# Shaping a nanobody against Brassica profilin

A tryptophan just a few residues from the start of the chain is the landmark of this site on Brassica profilin, a small actin-binding protein. It belongs to the N-terminal helix, which lies beside the C-terminal helix and its short, acidic tail. The binder is a nanobody of 123 residues.

Profilin, the target: MSWQSYVDDHLMCDVEGNHLTAAAILGQDGSVWAQSAAFPQLKTEEINGITKDFEEPGFLAPTGLFLGGAKYMVIQGEPGAVIRGKKGPGGVTIKKTTQALVIGIYEEPMTGGQCNLVVERLGDYLIESDL

The starting nanobody: QVQLVESGGGLVQAGGSLRLSCTASGRTDSLNTTAWFRQAPGKERDRVSAIILEDDLTWYHDSVKGRFTISRDNAKNTVYLQMNSLKPEDTAVYYCAAREKSTGGRSRLYEYWGQGTQVTVSS

Predicted complex (target, then binder):
């Protein structure tokens, strides 16, 4: 199994009739281990903001979460573990693991709960394997 | 109980190659992850590569990515580390370690460790 297979088979999979719009697995330095075709290219400052918020929960809340220049309102996450963002009828879930960031971007008809389920399930699997 | 035995270390010139082996015995069916760590004198022990035994997903530290390849032979209960393009900075004692799968979205420590095998890369 490759990292790309995890994106294709475990993130971009069917979730109750819906699919993520885009997904990726990144190293915590922002290097791309695998990504879906539509996943935006992240800027260095965007990655730095994400890692800073995991280190200091709440860092992004006043300014927003940015992915490829798109702004998401930060909503209730799990400090140090999960960042969640909302943008209109869509949003994003970012799960930190031991070695990686697992990211899923969704839009209607997928719900934020469905995005959280698939992203955090893979993230937990990686943590359970010390990755 | 699980026992791990490393082999394949030695002295090699820069640019050379070595293959380390880690053979597991005992109750190995519960293992989830096998990793290679290394420790140079005066340095902390660092994980250089890992493999998830369920699906052969591999991970590499950036310092070895593209030069080292982790693999396994399930029939022999053996995990390998192919080390190519070796540099003096790769000089260390290399340890094989293994762990069982944790639950509840939590990490756990590596429970089983080999004795280590010395790798020395001369310039």
């Amino acid at each position: 199994m490759s990292w790309q297979s995890y994106v294709d088979d475990h993130l971009m999979c069917d979730v109750e009739g819906n699919h993520l719009t885009a997904a990726a697995i990144l190293g915590q330095d922002g290097s791309v281990w695998a990504q879906s075709a539509a996943f935006p290219q992240l800027k260095t400052e965007e990655i730095n903001g994400i890692t800073k918020d995991f280190e200091e929960p709440g860092f992004l809340a006043p300014t927003g979460l940015f992915l490829g220049g798109a702004k998401y309102m930060v909503i209730q996450g799990e400090p140090g573990a999960v960042i969640r963002g909302k943008k209109g009828p869509g949003g994003v879930t970012i799960k930190k693991t031991t070695q990686a960031l697992v990211i899923g971007i969704y839009e209607e008809p997928m719900t934020g709960g469905q995005c959280n389920l698939v992203v955090e399930r893979l993230g937990d699997y990686l943590i359970e394997s010390d990755l | 109980q699980v026992q791990l035995v490393e082999s394949g270390g030695g002295l090699v010139q820069a640019g050379g190659s070595l293959r380390l082996s880690c053979t597991a015995s005992g109750r190995t069916d519960s293992l989830n992850t096998t990793a290679w760590f290394r420790q140079a004198p005066g340095k902390e022990r660092d994980r250089v590569s890992a493999i998830i035994l369920e699906d052969d997903l591999t991970w590499y530290h950036d310092s070895v990515k593209g030069r080292f390849t982790i693999s396994r032979d399930n029939a022999k209960n053996t995990v390998y580390l192919q080390m190519n393009s070796l540099k003096p900075e790769d000089t260390a004692v290399y340890y094989c370690a293994a762990r069982e799968k944790s639950t509840g979205g939590r990490s756990r420590l590596y429970e089983y460790w080999g004795q280590g095998t010395q790798v020395t890369v001369s310039s």

All structures and outcomes here are computed, and none rests on a binding measurement. Residues are numbered sequentially along each chain, not by an antibody scheme.

At the start, the binder's CDR2 loop covers the target's Met1, Trp3, Tyr6 and Leu131, while CDR1, CDR3 and framework Arg47 meet the target's stretch from Glu128 to Asp130. Each candidate mutates the working design, meaning the best binder so far, and is compared with it.

## Candidate 1: p.Thr33Leu + p.Tyr110His

The binder's Thr33, in CDR1, grazes the target's Ser129, and Tyr110, in CDR3, grazes the target's Asp130. Changing both sharply reduces predicted binding. The complex cannot be modelled reliably, so there are no new contacts to read and neither mutation can be singled out.

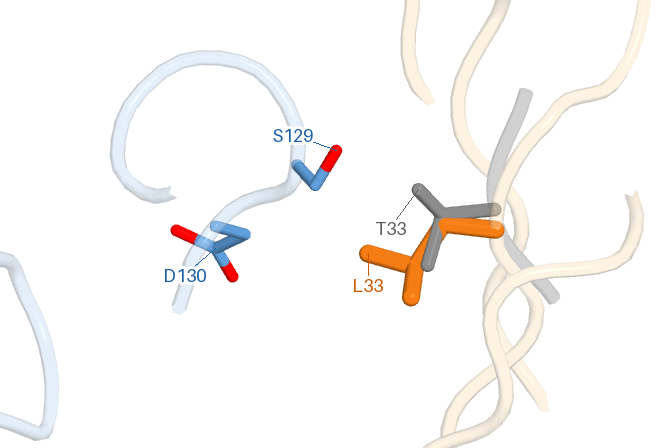
The p.Thr33Leu site near Ser129 and Asp130, with the old side chain in gray, the new one in orange and target residues in blue. Throughout, dashed lines are the polar contacts of just the one model drawn; some don't hold up in repeat predictions, and the text doesn't count them.

## Candidate 2: p.Thr33Tyr

Here Thr33 alone changes, trading its light touch on the target's Ser129 for an aromatic ring. Predicted affinity is far lower, and again no trustworthy binding arrangement emerges. There may be too little room for a large residue beside the target's tail.

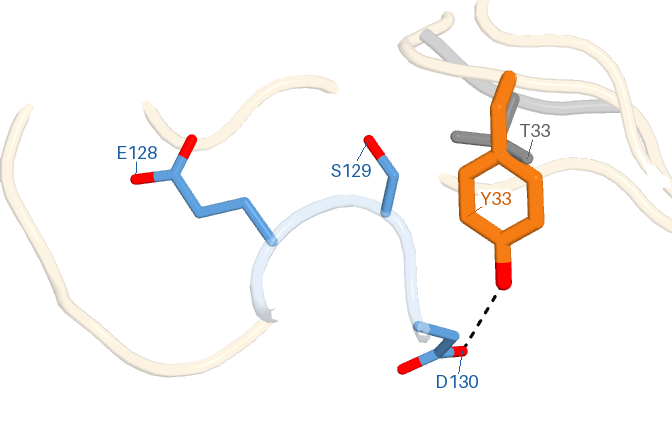
The p.Thr33Tyr site with target residues Glu128, Ser129 and Asp130.

## Candidate 3: p.Arg106Asp

Arg106, in CDR3, skims the target's Ile127 and Glu128. Reversing its charge leaves predicted binding essentially unchanged. Asp106 makes no lasting contact, and the binder's Gly105 and Ser107 lose hydrogen bonds while packing is gained elsewhere, including Ile52 against the target's Tyr125. These shifts may cancel out, and the mutation is not kept.

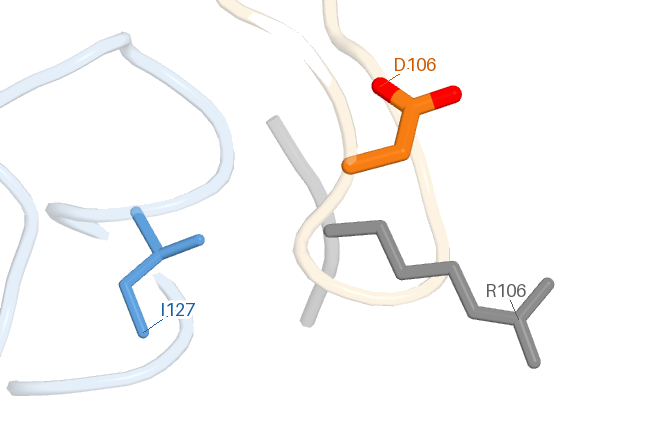
The p.Arg106Asp site beside the target's Ile127.

## Candidate 4: p.Arg108Gly

Arg108, also in CDR3, has no consistent partner on the target. Removing its side chain is expected to enhance affinity greatly, and this becomes the working design.

The backbone of Gly108 forms a hydrogen bond to the target's Asp130. The binder's Asn32 now bonds to the backbone of the target's Glu128, and Ile52 and Asp55 settle against the target's Tyr125 and Tyr6, respectively, although Gly105 loses its bond to Glu128. Glycine's small size and flexibility may let the loop seat more comfortably around the tail.

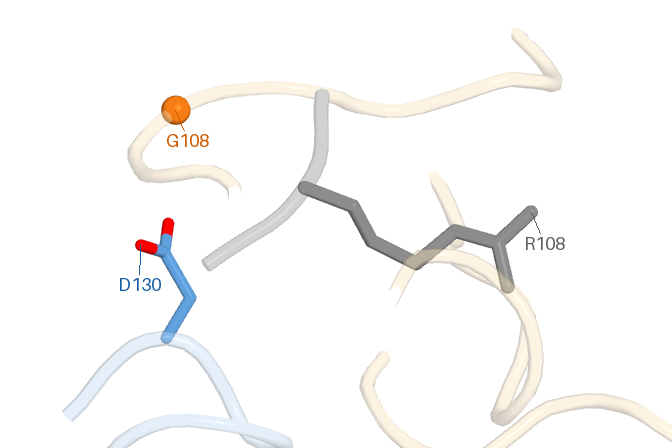
The p.Arg108Gly site near the target's Asp130, with the old binder overlaid on the new pose.

## Candidate 5: p.Asn32Phe

Asn32, in CDR1, hydrogen-bonds to the backbone of the target's Glu128. With phenylalanine there, predicted affinity is about the same. The ring rests against the target's Tyr125, Glu128 and Ser129, and the binder's Glu54 gains a bond to Tyr125. The new contacts appear to make up for the lost bond and no more, so Asn32 stays.

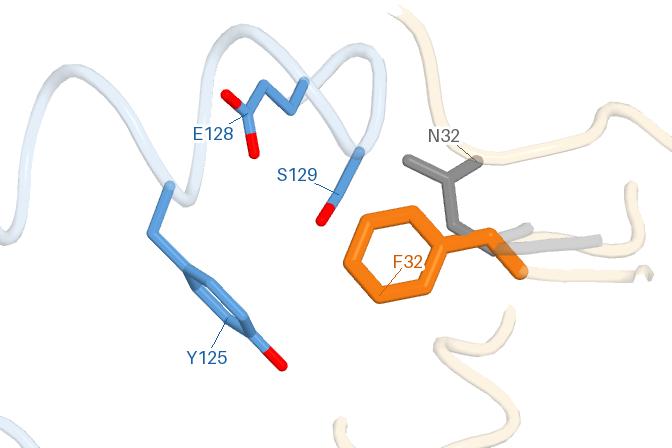
The p.Asn32Phe site with target residues Tyr125, Glu128 and Ser129.

## Candidate 6: p.Leu109Tyr

Leu109 is a CDR3 residue that makes no regular contact with profilin. Predicted binding is improved by tyrosine, which is carried forward alongside Gly108. Tyr109 also stays clear of the target, so the contacts do not explain the gain. An effect on the loop's own shape is one possibility.

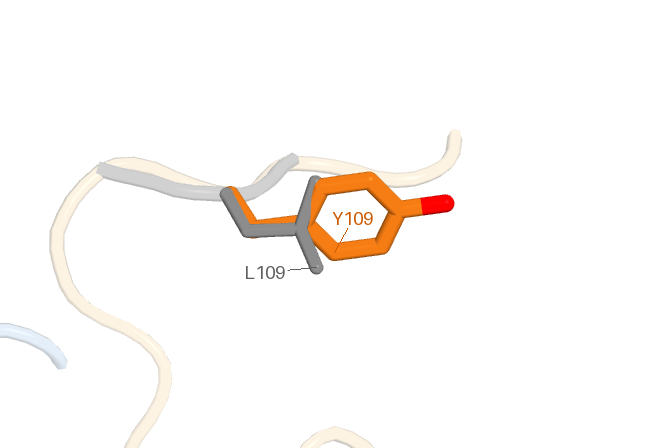
The p.Leu109Tyr site, with no target residue close enough to draw.

## Candidate 7: p.Thr58His

Thr58, in CDR2, uses its backbone to hydrogen-bond to the target's Trp3. Histidine is computed to be strongly unfavorable and is dropped. The bond to Trp3 survives, while the binder's Asn32 shifts from the target's Glu128 backbone to Ser129. That small rearrangement does not readily account for so large a loss.

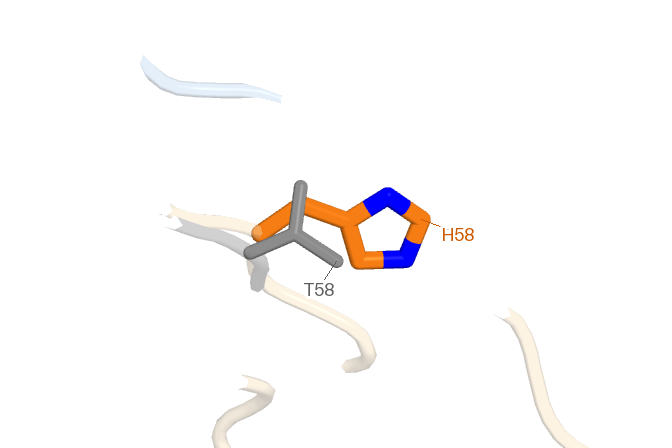
The p.Thr58His site, where no target residue is near enough to be shown.

## Candidate 8: p.Thr33Leu + p.Arg99Ile

In the working design, Thr33 hydrogen-bonds to the backbone of the target's Ser129. Arg99, in CDR3, bonds to the backbone of the target's Glu128 and lies against Asp130. With both made hydrophobic, predicted affinity decreases steeply.

Leu33 leans on Ser129 and Ile99 only brushes the tail, and neither side chain can form a hydrogen bond. The binder's Asp55 and Gly108 also lose their bonds to the target's Tyr125 and Asp130, respectively. This stretch probably needs polar partners, though the loss cannot be divided between the mutations.

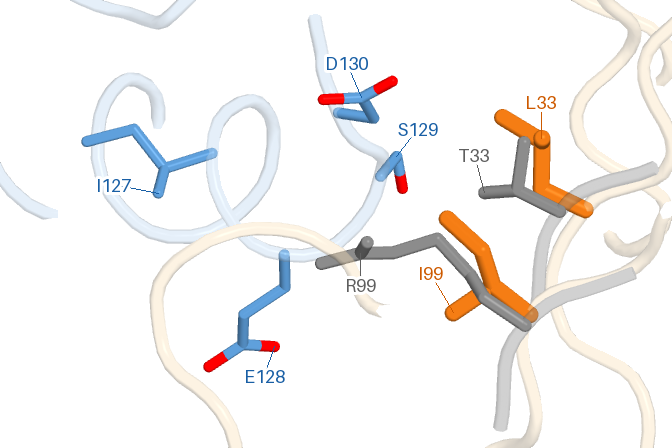
The p.Thr33Leu + p.Arg99Ile sites with target residues Ile127 through Asp130.

## Candidate 9: p.Arg99Thr

This time Arg99, with its hold on the target's Glu128 and Asp130, is changed on its own to a short polar residue. Predicted binding is greatly reduced. Thr99 has no stable contact with the target, and the binder's Asn32 and Gly108 lose their bonds to Glu128 and Asp130, respectively, despite some new contacts nearby. Polarity alone seems insufficient without arginine's reach and positive charge.

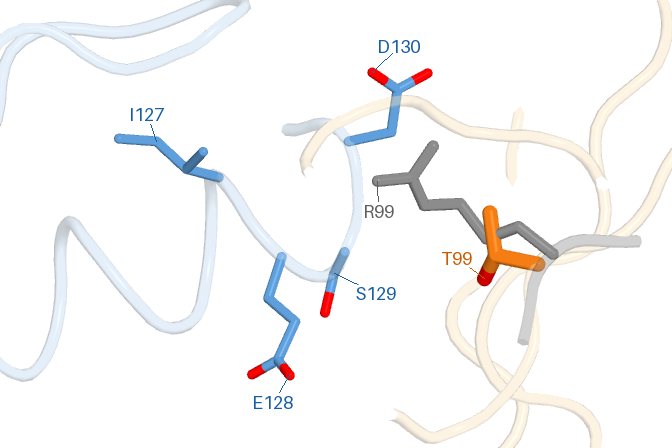
The p.Arg99Thr site with target residues Ile127 through Asp130.

## Candidate 10: p.Gly108Arg

Gly108 bonds through its backbone to the target's Asp130, and this mutation restores the original arginine, now next to Tyr109. Predicted affinity is lower, so glycine stays. Arg108 keeps the backbone bond, which means that bond alone cannot explain glycine's advantage. The long side chain may burden the loop while adding no contact of its own.

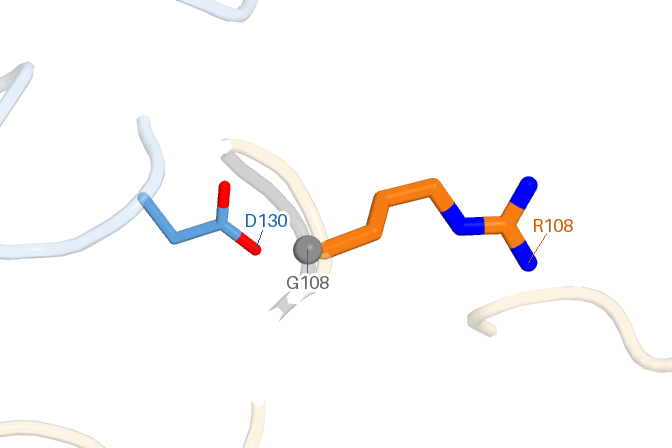
The p.Gly108Arg site next to the target's Asp130.

## Candidate 11: p.Asn32Arg + p.Ala50Leu

Asn32 bonds to the backbone of the target's Glu128, while Ala50, in CDR2, only just reaches the target's terminal Leu131. Predicted affinity increases with the pair, and both join Gly108 and Tyr109 in the working design.

Arg32 lies along the target's Tyr125, Glu128 and Ser129, as phenylalanine did, and adds a salt bridge to Glu128. Leu50 makes hydrophobic contact with Leu131. Each change suits its partner chemically, but neither is tested alone, so the credit belongs to the pair.

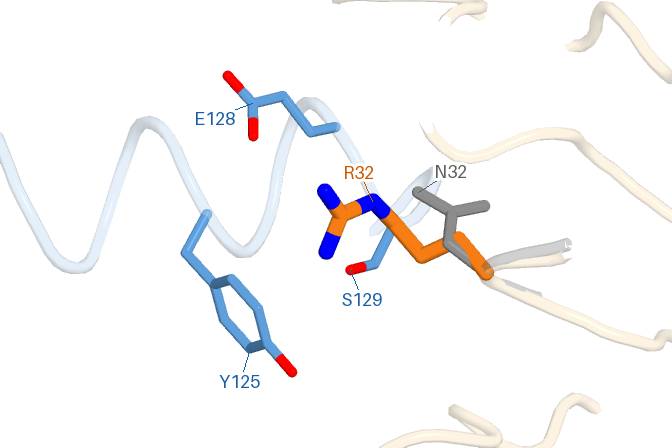
The p.Asn32Arg site with target residues Tyr125, Glu128 and Ser129.

## Candidate 12: p.Leu50Pro

Leu50 rests against the target's Leu131. Proline is expected to reduce affinity severely. It still touches Leu131, but the binder's Arg47 loses its hydrogen bond to the backbone of the target's Asp130. Proline has a constrained backbone and no amide hydrogen, so it may distort the segment that positions Arg47.

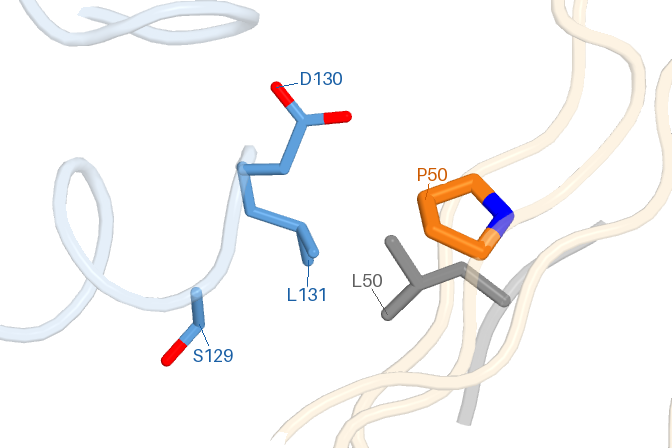
The p.Leu50Pro site with target residues Ser129, Asp130 and Leu131.

## Candidate 13: p.Glu54Arg + p.Ser107Pro

Glu54, in CDR2, lightly touches the target's Tyr125, and Ser107, in CDR3, is just as loosely placed by the target's Thr98 and Asp130. Together, the mutations are computed to be highly unfavorable.

The new residues remain marginal contacts, but other binder residues suffer. Arg32 loses its salt bridge, Thr33 its bond to the target's Ser129, and Asp55 its bond to the target's Tyr125. Either an altered charge in CDR2 or a stiffer CDR3 could be disturbing the fit.

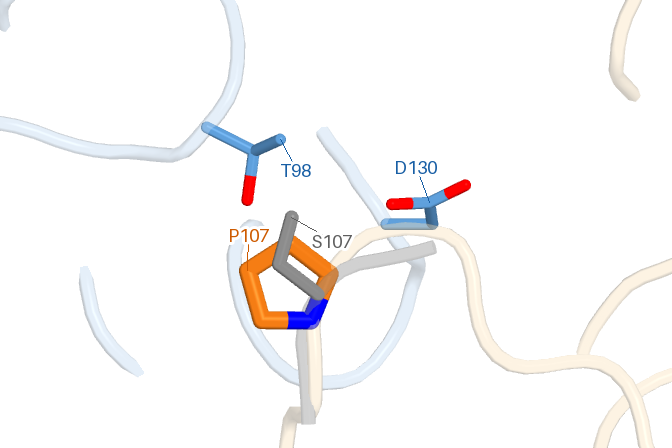
The p.Ser107Pro site with the target's Thr98 and Asp130.

## Candidate 14: p.Leu57Asp

Leu57, in CDR2, nestles against the target's Trp3 and Tyr6. Predicted affinity is much lower with aspartate. Asp57 still meets both rings, and it even adds contact with the target's Met1 and a hydrogen bond to Tyr6. The likely cost is stripping water from a charged group on an aromatic patch, which the new bond does not repay.

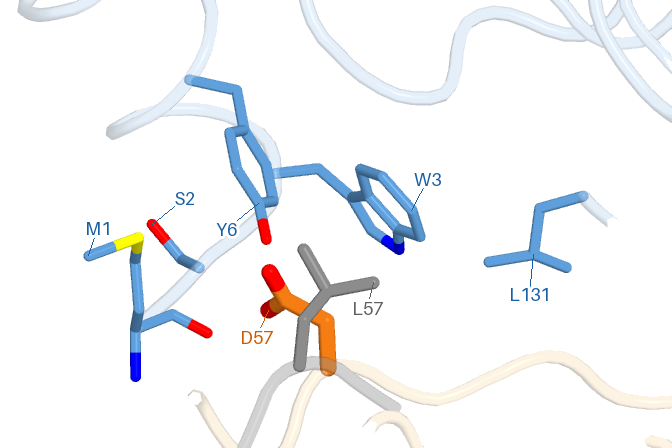
The p.Leu57Asp site with target residues Met1, Ser2, Trp3, Tyr6 and Leu131.

## Candidate 15: p.Asp55Gly

Asp55, in CDR2, hydrogen-bonds to the target's Tyr6 and Tyr125, lies against Met1 and Tyr6, and forms a backbone-to-backbone bond with Met1. Predicted binding is reduced by glycine, which retains only a faint touch on Met1. The aspartate probably helps by linking tyrosines from both terminal helices.

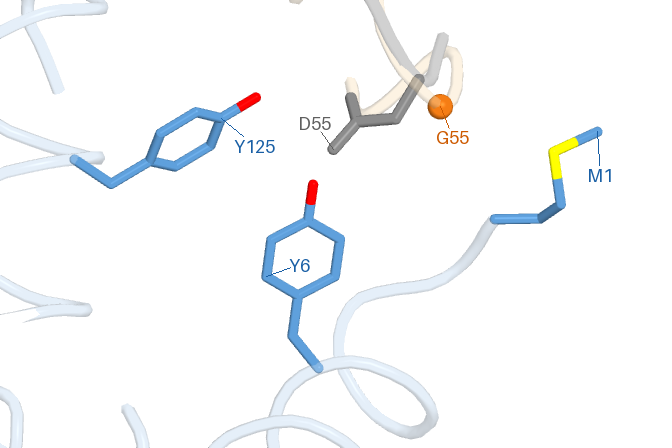
The p.Asp55Gly site with target residues Met1, Tyr6 and Tyr125.

## Candidate 16: p.Leu57Val + p.Gly104Ser

Leu57 sits on the target's Trp3 and Tyr6, and Gly104, in CDR3, glances off the target's Ile127 and Glu128. Predicted binding is unchanged overall, and the pair is not adopted.

Val57 keeps both aromatic contacts and also meets the target's Met1 and Ser2, while Ser104 finds no steady partner. The binder's Trp59 gains a bond to the target's Gln99. A smaller hydrophobic residue seems acceptable at position 57, at least in this combination.

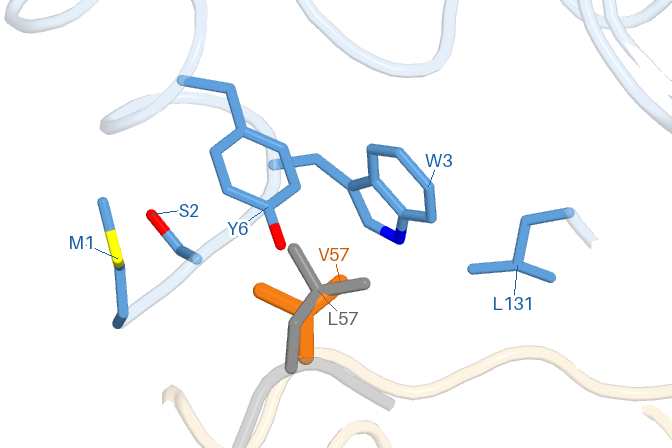
The p.Leu57Val site with target residues Met1, Ser2, Trp3, Tyr6 and Leu131.

## Candidate 17: p.Arg99Glu

Arg99 still bonds to the target's Glu128 backbone and flanks Asp130. When its charge is reversed, predicted affinity decreases. Glu99 places a negative charge near Asp130, and the binder's Thr33 and Asp55 lose their bonds to the target's Ser129 and Tyr125, respectively.

Repulsion may contribute, but neutral threonine cost even more in an earlier working design. The common thread is probably the loss of arginine's grip on the tail.

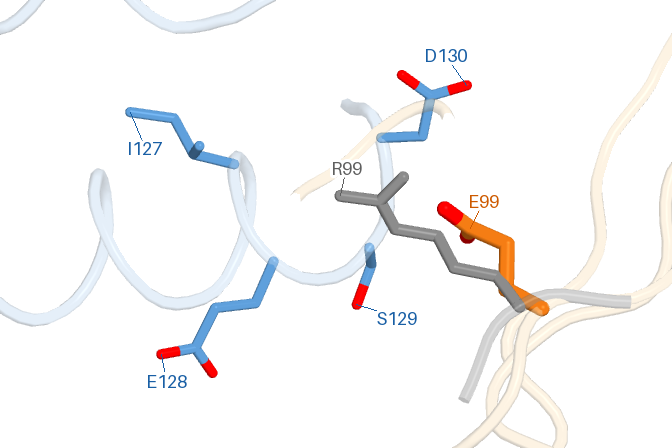
The p.Arg99Glu site with target residues Ile127 through Asp130.

## Candidate 18: p.Leu57Ser

Leu57, the partner of the target's Trp3 and Tyr6, now becomes small and polar. The change is computed to be unfavorable, though less so than aspartate. Ser57 touches both rings and bonds to the target's Tyr6 and Met1 backbone, while the binder's Asp55 loses its bond to the target's Tyr125. Again, added hydrogen bonds seem a poor substitute for hydrophobic cover.

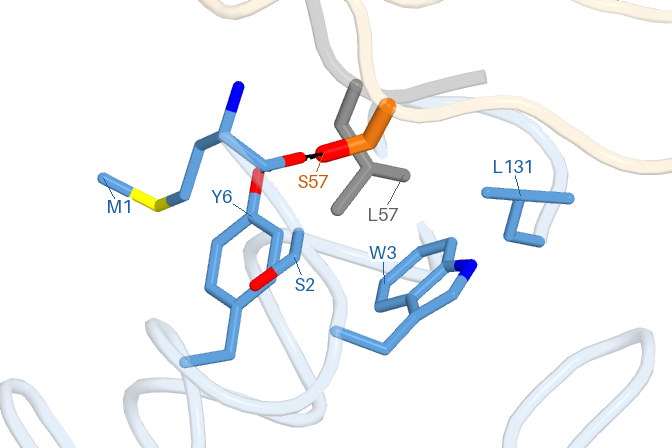
The p.Leu57Ser site with target residues Met1, Ser2, Trp3, Tyr6 and Leu131.

## What this profilin wants from a binder

The best design is candidate 11, which carries p.Asn32Arg + p.Ala50Leu + p.Arg108Gly + p.Leu109Tyr. Its predicted binding is greatly improved over the start, and its interface is modelled with confidence.

The final nanobody: QVQLVESGGGLVQAGGSLRLSCTASGRTDSLRTTAWFRQAPGKERDRVSLIILEDDLTWYHDSVKGRFTISRDNAKNTVYLQMNSLKPEDTAVYYCAAREKSTGGRSGYYEYWGQGTQVTVSS

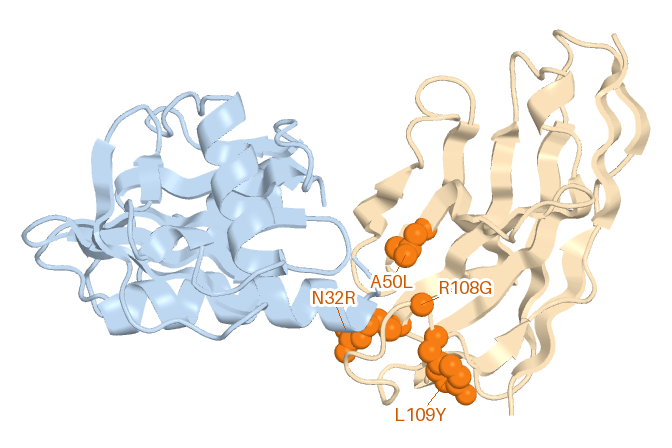
The whole final complex, with the target in pale blue, the binder in pale orange and the side chains that differ from the start as orange spheres.

At the target's acidic C-terminal end, the predictions favor long, positive side chains and well-placed hydrogen bonds. The binder's Arg99 holds the Glu128 backbone, and Arg47 forms a salt bridge with Asp130, which Gly108 and Tyr110 also bond to. Small, polar Thr33 suits the backbone of Ser129. Arg32 by Glu128 and Leu50 by Leu131 are favored as a pair. Positive charge does not help everywhere, since glycine beats arginine at binder position 108, and Tyr109 is favored without touching the target.

On the target's aromatic face, the predictions favor a hydrophobic residue at binder position 57 over Trp3 and Tyr6, with Asp55 bridging Tyr6 and Tyr125. The binder's Ile52 and Trp59 complete the packing around the target's Leu131, though neither is varied here.

The predictions argue against bulk at binder position 33, proline at 50, polar or charged residues at 57, histidine at 58, and giving up Asp55 or Arg99. They favor matching each patch's chemistry over simply adding hydrogen bonds.